Changing a nanobody against an HPt domain

The target, an HPt domain-containing protein from Hansschlegelia plantiphila: MMSDTSDHGAARARLSDSIAGIRARFVEGFAERAHELSALAREAGQPDGASARQTLRLKLHNLVGSAPTIGLPALGLRITQIEAALASAPPGSLDARLANRLAGEIEALAQDRNVLRQSNQ

The starting nanobody: QVQLQESGGGLVQAGGSLRLSCAASGSDVRIDIFGWYRQAPGKLRELVAAIDSDGNTYYADSVKGRFTISRDNAKNTVYLQMNSLKAEDTAVYYCNALYDDGGDLSNYWGQGTQVTVSS

In silico complex, binder last:
Amino acid sequence: MMSDTSDHGAARARLSDSIAGIRARFVEGFAERAHELSALAREAGQPDGASARQTLRLKLHNLVGSAPTIGLPALGLRITQIEAALASAPPGSLDARLANRLAGEIEALAQDRNVLRQSNQ
Amino acid sequence: QVQLQESGGGLVQAGGSLRLSCAASGSDVRIDIFGWYRQAPGKLRELVAAIDSDGNTYYADSVKGRFTISRDNAKNTVYLQMNSLKAEDTAVYYCNALYDDGGDLSNYWGQGTQVTVSS
């Protein structure tokens, strides 16, 4: 069957792997990255958590530029919303309830098939 | 390290055109995907267009048919040709560059260039 699949199908599979390959490797490792970010969020909610909060903000900012560019716009939107919540919070460490909510939201991203699914492009 | 420098922004009348450029510099620079994002006041940053090293492109629906992304791999430069500009295109435009290191994505941002479309 696939050995004689139409030339268009085989060629399309090979030609799409620059963005698609990058996306696949990113998704494969995202659960571990999400666990690390979630831990940072909980640390940011401790009384001395201002440094962890800044680290989390920088890491989320980096992901904002990565996710939409590799064709995961739903993930990018979710991360953008989390980054905005950090930016709107009062200076210093996070309120403990906010920190726990954001940690849970970050963990949920790793299990959410809809945000880890490529967009139509 | 990779540094990105945008240029080409400015003030333009509605219906007009601008061409943004973004040059990547550094030793042995390799960029897998260039992107242009924009952020208007009070809004979230949004991806406008992207182009990979094979020339595959993406465009946000709001700019399809009006904007064209292209790249010159020899110069490590990405361009955004913006035609038929509208007031709603007013934003700071950011160049984004992404390098895949085995699934670990390094991404770089420019400082942004202002585009203002007057009616």

The site is helical, with hydrophobic target residues L15, I19, I22, F26 and I70 among arginines and a small-residue patch at G65, S66 and T69. Initially, the binder's Y37 and N96 hydrogen-bond to target T69.

All structures and binding outcomes here are computed, not measured. Numbering is sequential along each chain, not by an antibody scheme. Each variant changes the binder and is compared with the parent, the best design so far.

Q: Is S53T+D100L predicted to gain affinity?

A: No, predicted affinity falls. In CDR3, D100 touches target I22 and forms a salt bridge with R25, whereas leucine only rests against R25 and F26. CDR2 position 53 makes no lasting contact either way. The binder shifts, losing the Y37 and N96 bonds to T69. Losing D100's charge may matter, although binder D32 takes over the bridge.

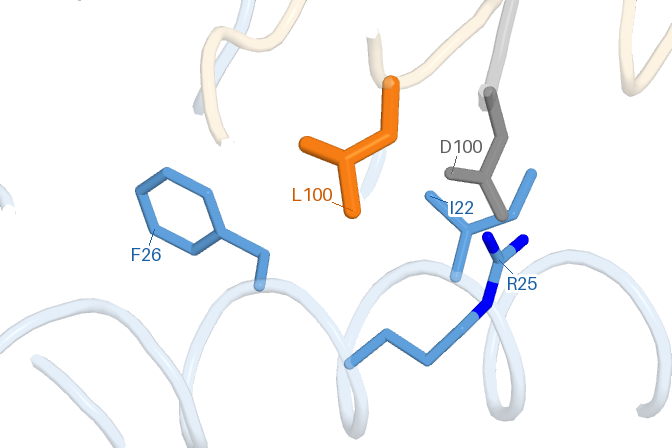
D100L by target I22, R25 and F26, with the old side chain gray, the new orange and target residues blue. Only one of the repeated predictions is pictured each time, with dashes for its possible hydrogen bonds; the text counts only contacts that most of the models share.

Q: Up, down or flat: how does G103R+L105K affect predicted binding?

A: Sharply down, with no reliable pose. In the parent's CDR3, G103 grazes target R25, F26 and R33, while L105 lies against F26, S66 and I70. Positive charge probably suits neither the arginines nor the hydrophobic patch.

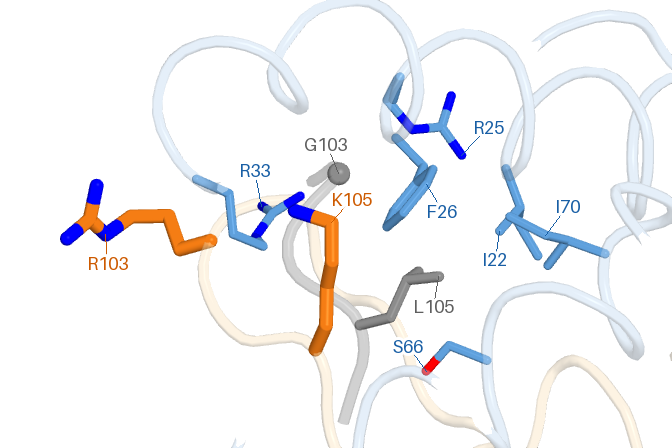
G103R+L105K laid onto the parent's pose, near target R25, F26, R33 and I70.

Q: Does D100Y+G103Y improve on the parent's predicted binding?

A: No, it declines. Y100 contacts target I22, R25 and F26 but cannot form a salt bridge. Y103 lies against R33 and hydrogen-bonds to E36. The binder moves toward target R12, R14 and L15, giving up the Y37 and N96 bonds to T69. The aromatic contacts may not repay the lost charge pair.

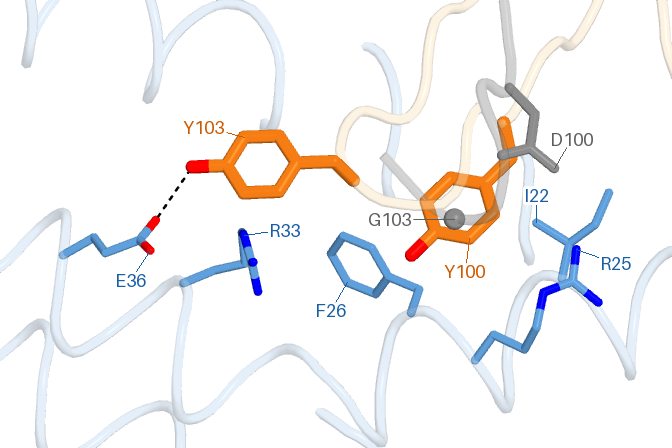
D100Y+G103Y with target I22, R25, F26, R33 and E36.

Q: Should D32E+L98Y raise affinity?

A: No, predicted affinity drops steeply, and no pose is dependable. In the parent, CDR1's D32 touches target I22, and CDR3's L98 sits against S66 and T69. Tyrosine may be too bulky there, though the longer acid could also be responsible.

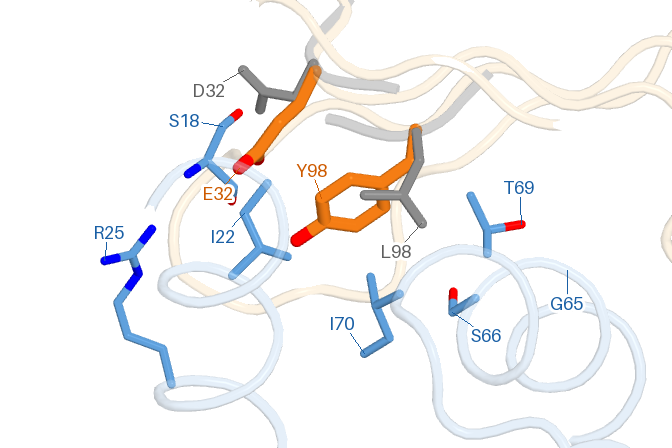
D32E+L98Y laid onto the parent's pose, near target I22, S66 and T69.

Q: Which way does Y58F+L105F move predicted binding?

A: Down. CDR2 position 58 loses its hydroxyl and trades target Q121 for L15. F105 keeps leucine's contacts with F26, S66 and I70 and adds a backbone hydrogen bond to N62. These contacts do not explain the decline.

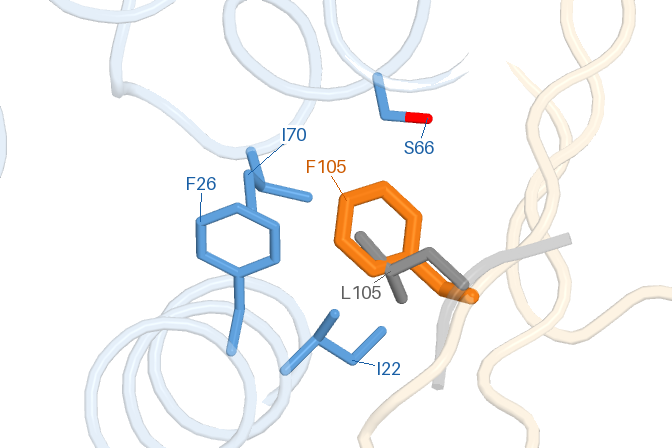
L105F beside target F26, S66 and I70.

Q: Compared with the parent, is D52A+D104Y expected to bind better?

A: No, predicted binding is on a par, and the parent stays. In CDR2, D52 touches target S18 and I19, while alanine reaches only S18. In CDR3, tyrosine replaces D104's salt bridge to R33 with simple contact. Neither acid seems essential, although the changes could offset each other.

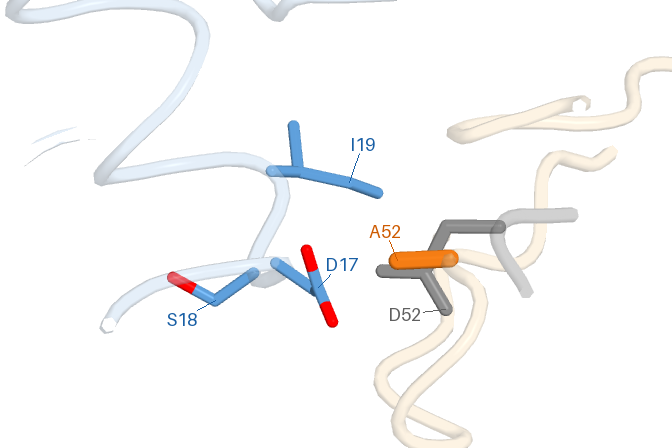
D52A near target D17, S18 and I19.

Q: Is D32N+N107F a predicted gain in affinity?

A: No, it is a large loss, leaving no trustworthy pose. The parent's D32 meets target I22, and its N107, in CDR3, lies against N62 and G65. A rigid ring may crowd the helix there, but removing the charge at 32 could also contribute.

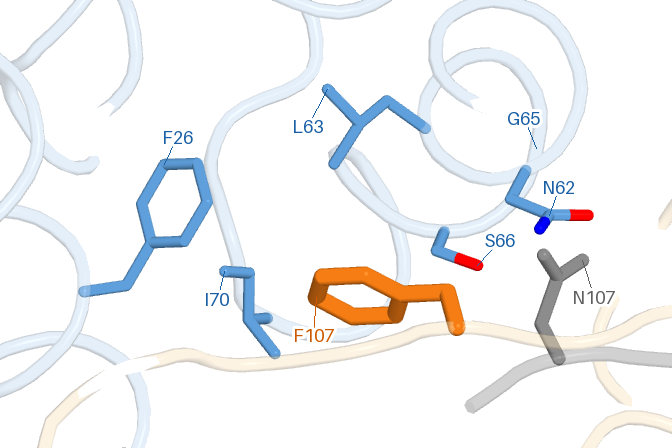
N107F near target N62, G65 and S66.

Q: Up, down or flat for the predicted binding of I33L+D100S?

A: Far down, and the binder cannot be placed reliably. The parent's I33, in CDR1, spans target I19, I22 and T69. Leucine branches differently, and serine cannot reproduce D100's salt bridge to R25, so both contact areas may suffer.

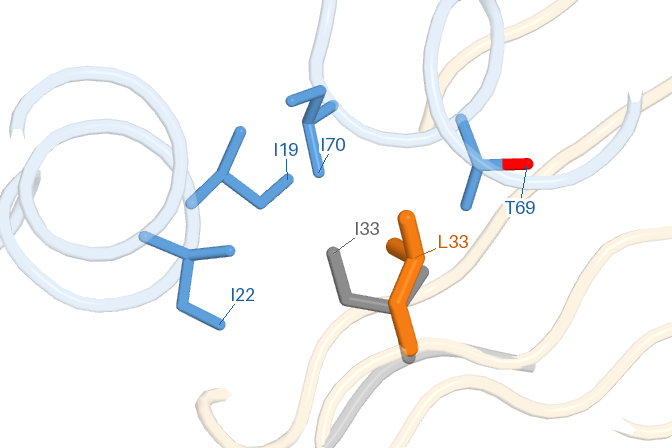
I33L laid onto the parent's pose, near target I19, I22 and T69.

Q: Does D52E+N107V beat the parent in predicted binding?

A: No, it falls far behind, with no convincing pose. Glutamate lengthens the side chain beside target S18 and I19, while valine puts a branch close to the backbone where N107 meets N62 and G65. Either could spoil the fit.

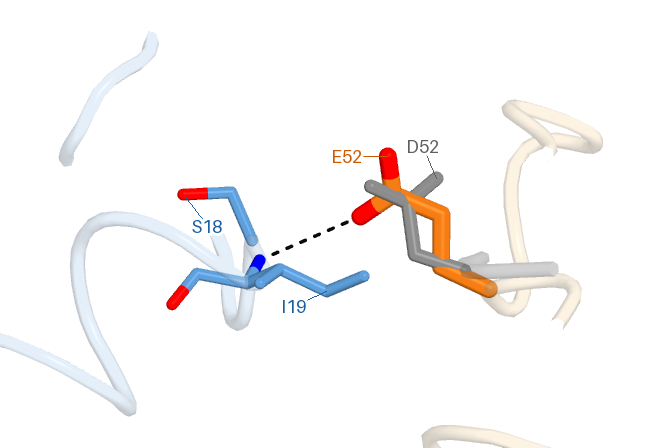
D52E beside target S18 and I19.

Q: Is I33L+S53G expected to increase affinity?

A: No, predicted affinity decreases. L33 keeps target I19 but loses I22 and T69, and position 53 still makes no lasting contact. The binder shifts CDR2 toward R14 and L15, and the Y37 and N96 bonds to T69 disappear. Isoleucine's shape may suit this spot better, though glycine could also loosen CDR2.

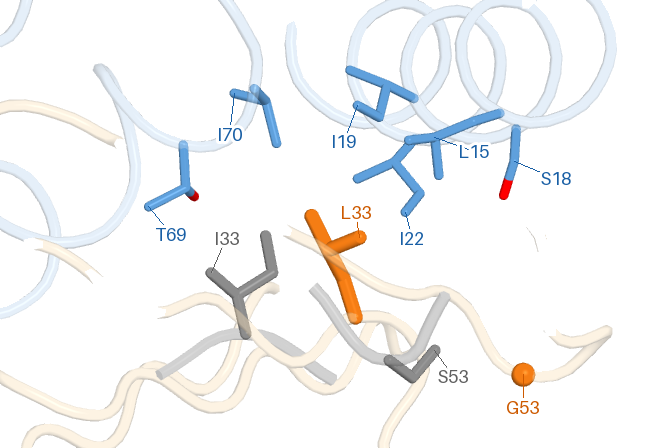
I33L+S53G with target L15, I19, I22 and T69.

Q: Where does D32E+D100E send predicted binding?

A: Steeply down, without a credible pose. Both parent aspartates touch target I22, and D100 also pairs with R25. Glutamate preserves the charges, so side-chain length seems to matter at one or both positions.

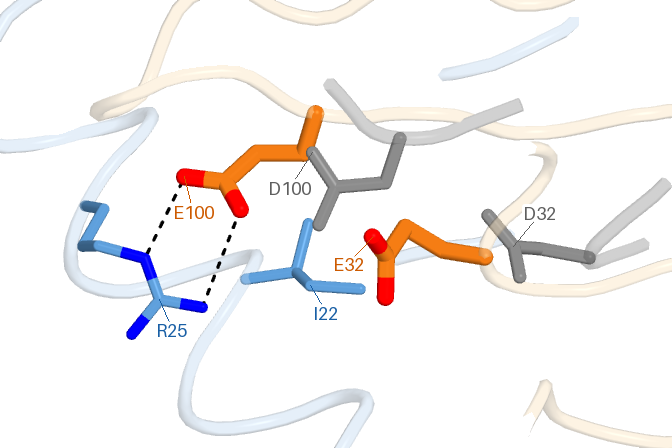
D32E+D100E near target I22 and R25.

Q: Against the parent, does L98F+G103V improve modelled binding?

A: No, it declines greatly, and the pose is uncertain. Phenylalanine adds bulk where L98 meets target S66 and T69. Valine restricts the loop where G103 skims R25, F26 and R33. Crowding and lost flexibility are both plausible causes.

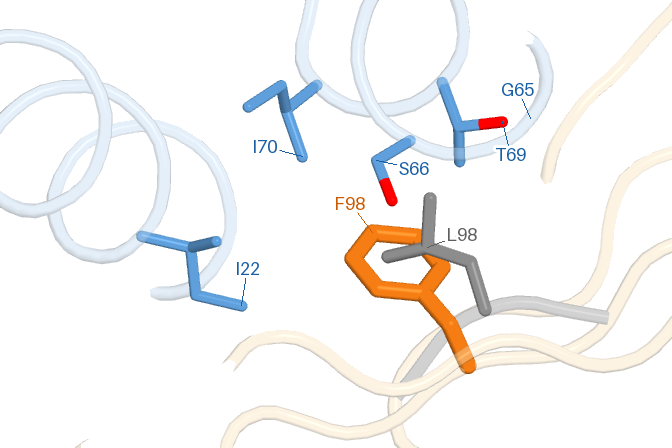
L98F near target I22, S66 and T69.

Q: Does I33F+D54E bring a predicted affinity gain?

A: No, it brings a large loss and no dependable pose. The parent's D54, in CDR2, only brushes target S18, whereas I33 fits against I19, I22 and T69. That makes the ring at 33 the likelier cause, though it is not tested alone.

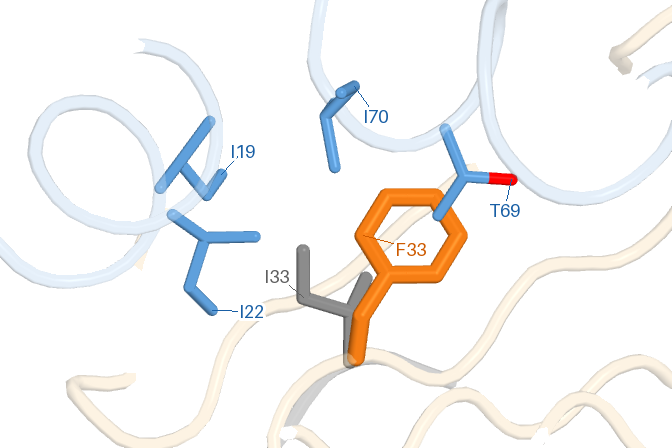
I33F laid onto the parent's pose, near target I19, I22 and T69.

Q: Is predicted binding up, down or flat with D32H+L98D?

A: Far down, with no reliable placement. Histidine replaces the small acid beside target I22, and aspartate puts a charge where leucine covers S66 and T69. Burying that charge could be costly, but every variant changing 32 or 98 has fared this badly, so the causes remain entangled.

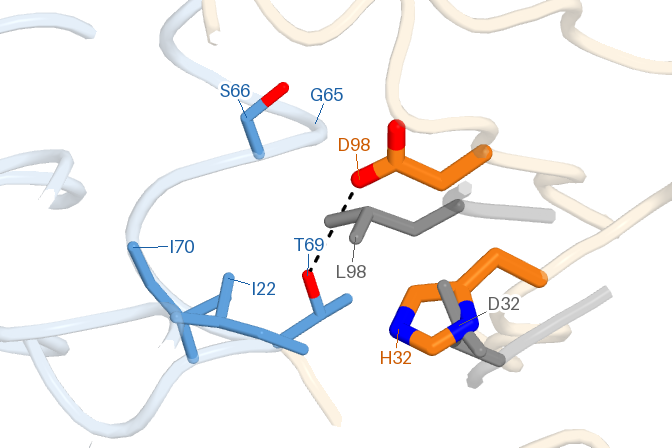
D32H+L98D near target I22, S66 and T69.

Q: Is L105V+N107L predicted to bind better than the parent?

A: Yes, much better, and it becomes the parent. V105 keeps target F26 and I70 but releases S66, which L107 now contacts along with G65. Both new residues hydrogen-bond to N62 through the backbone. The binder shifts, bringing CDR2 against R12, R14 and L15.

Shortening one side chain while making the other hydrophobic may seat the loop better, though neither change is isolated. The Y37 and N96 bonds to T69 vanish here too, so their loss alone is unlikely to explain the earlier declines.

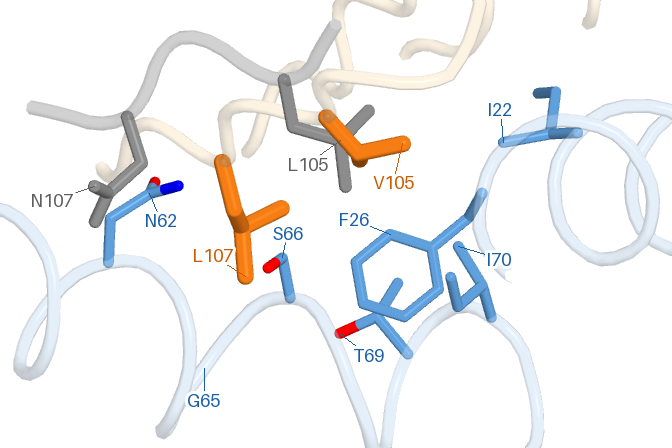
L105V+N107L with target F26, N62, G65, S66 and I70.

Q: Is Y58Q+D104N expected to add affinity?

A: No, predicted affinity is about unchanged, and the parent stays. Position 58 trades target R12 for L15. D104 has no salt bridge in this parent, and neutral asparagine keeps its contact with R33. Binder G103 and V105 lose backbone bonds to R33 and N62, perhaps offset by new contacts at target A13 and L15.

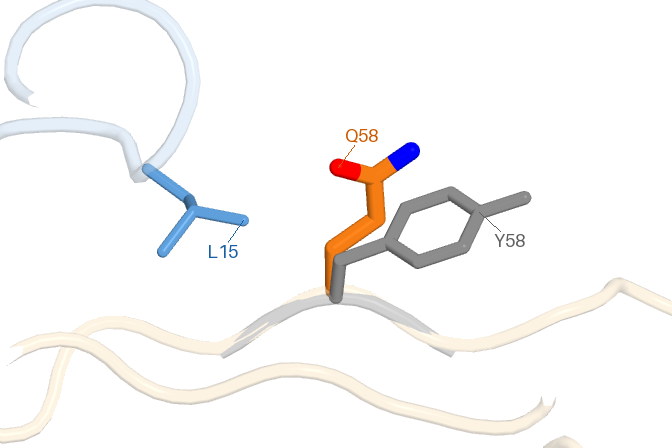
Y58Q near target L15, with the parent laid onto the new pose.

Q: Up, down or flat: what is predicted for T57A+S106T?

A: Up, and this variant becomes the parent. In CDR2, T57 grazes target A11, R12 and L15, while alanine grazes only A11. CDR3 position 106 brushes N62 before and after. Binder I33 loses target I19, and V105 loses I70. The contacts do not explain the gain, which may reflect loop shape.

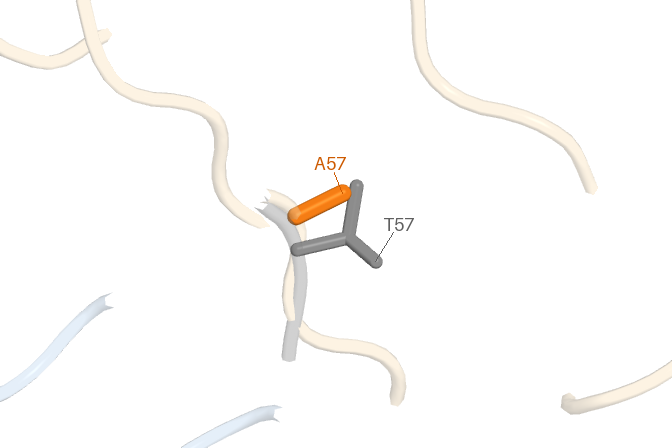
T57A, with no target residue close enough to be drawn.

The best design carries T57A+L105V+S106T+N107L, with a confidently modelled interface and far better predicted binding than the start.

Its sequence: QVQLQESGGGLVQAGGSLRLSCAASGSDVRIDIFGWYRQAPGKLRELVAAIDSDGNAYYADSVKGRFTISRDNAKNTVYLQMNSLKAEDTAVYYCNALYDDGGDVTLYWGQGTQVTVSS

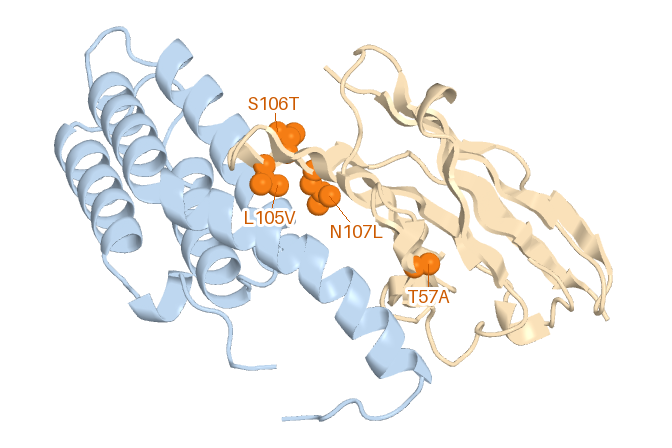
The final complex, with the target pale blue, the binder pale orange and changed side chains as orange spheres.

The predictions favor an interface carried mainly by CDR3, with aliphatic side chains against the target helices: binder L98 on I22, T69 and I70, V105 on F26, and L107 on G65, S66 and T69. Around them, D100 supplies a short acid for target R25, while backbone hydrogen bonds link G103 to R33 and both 105 and 107 to N62. In CDR2, D52 hydrogen-bonds to target S18 and Y58 meets R12, although 52, 58 and 104 each accept a replacement in some pairing.

The predictions also favor keeping binder D32, I33, D100 and G103, and avoiding rings at 98, 105 and 107 or charges at 98 and 105. Since all changes come in pairs, these preferences remain inferences about individual positions.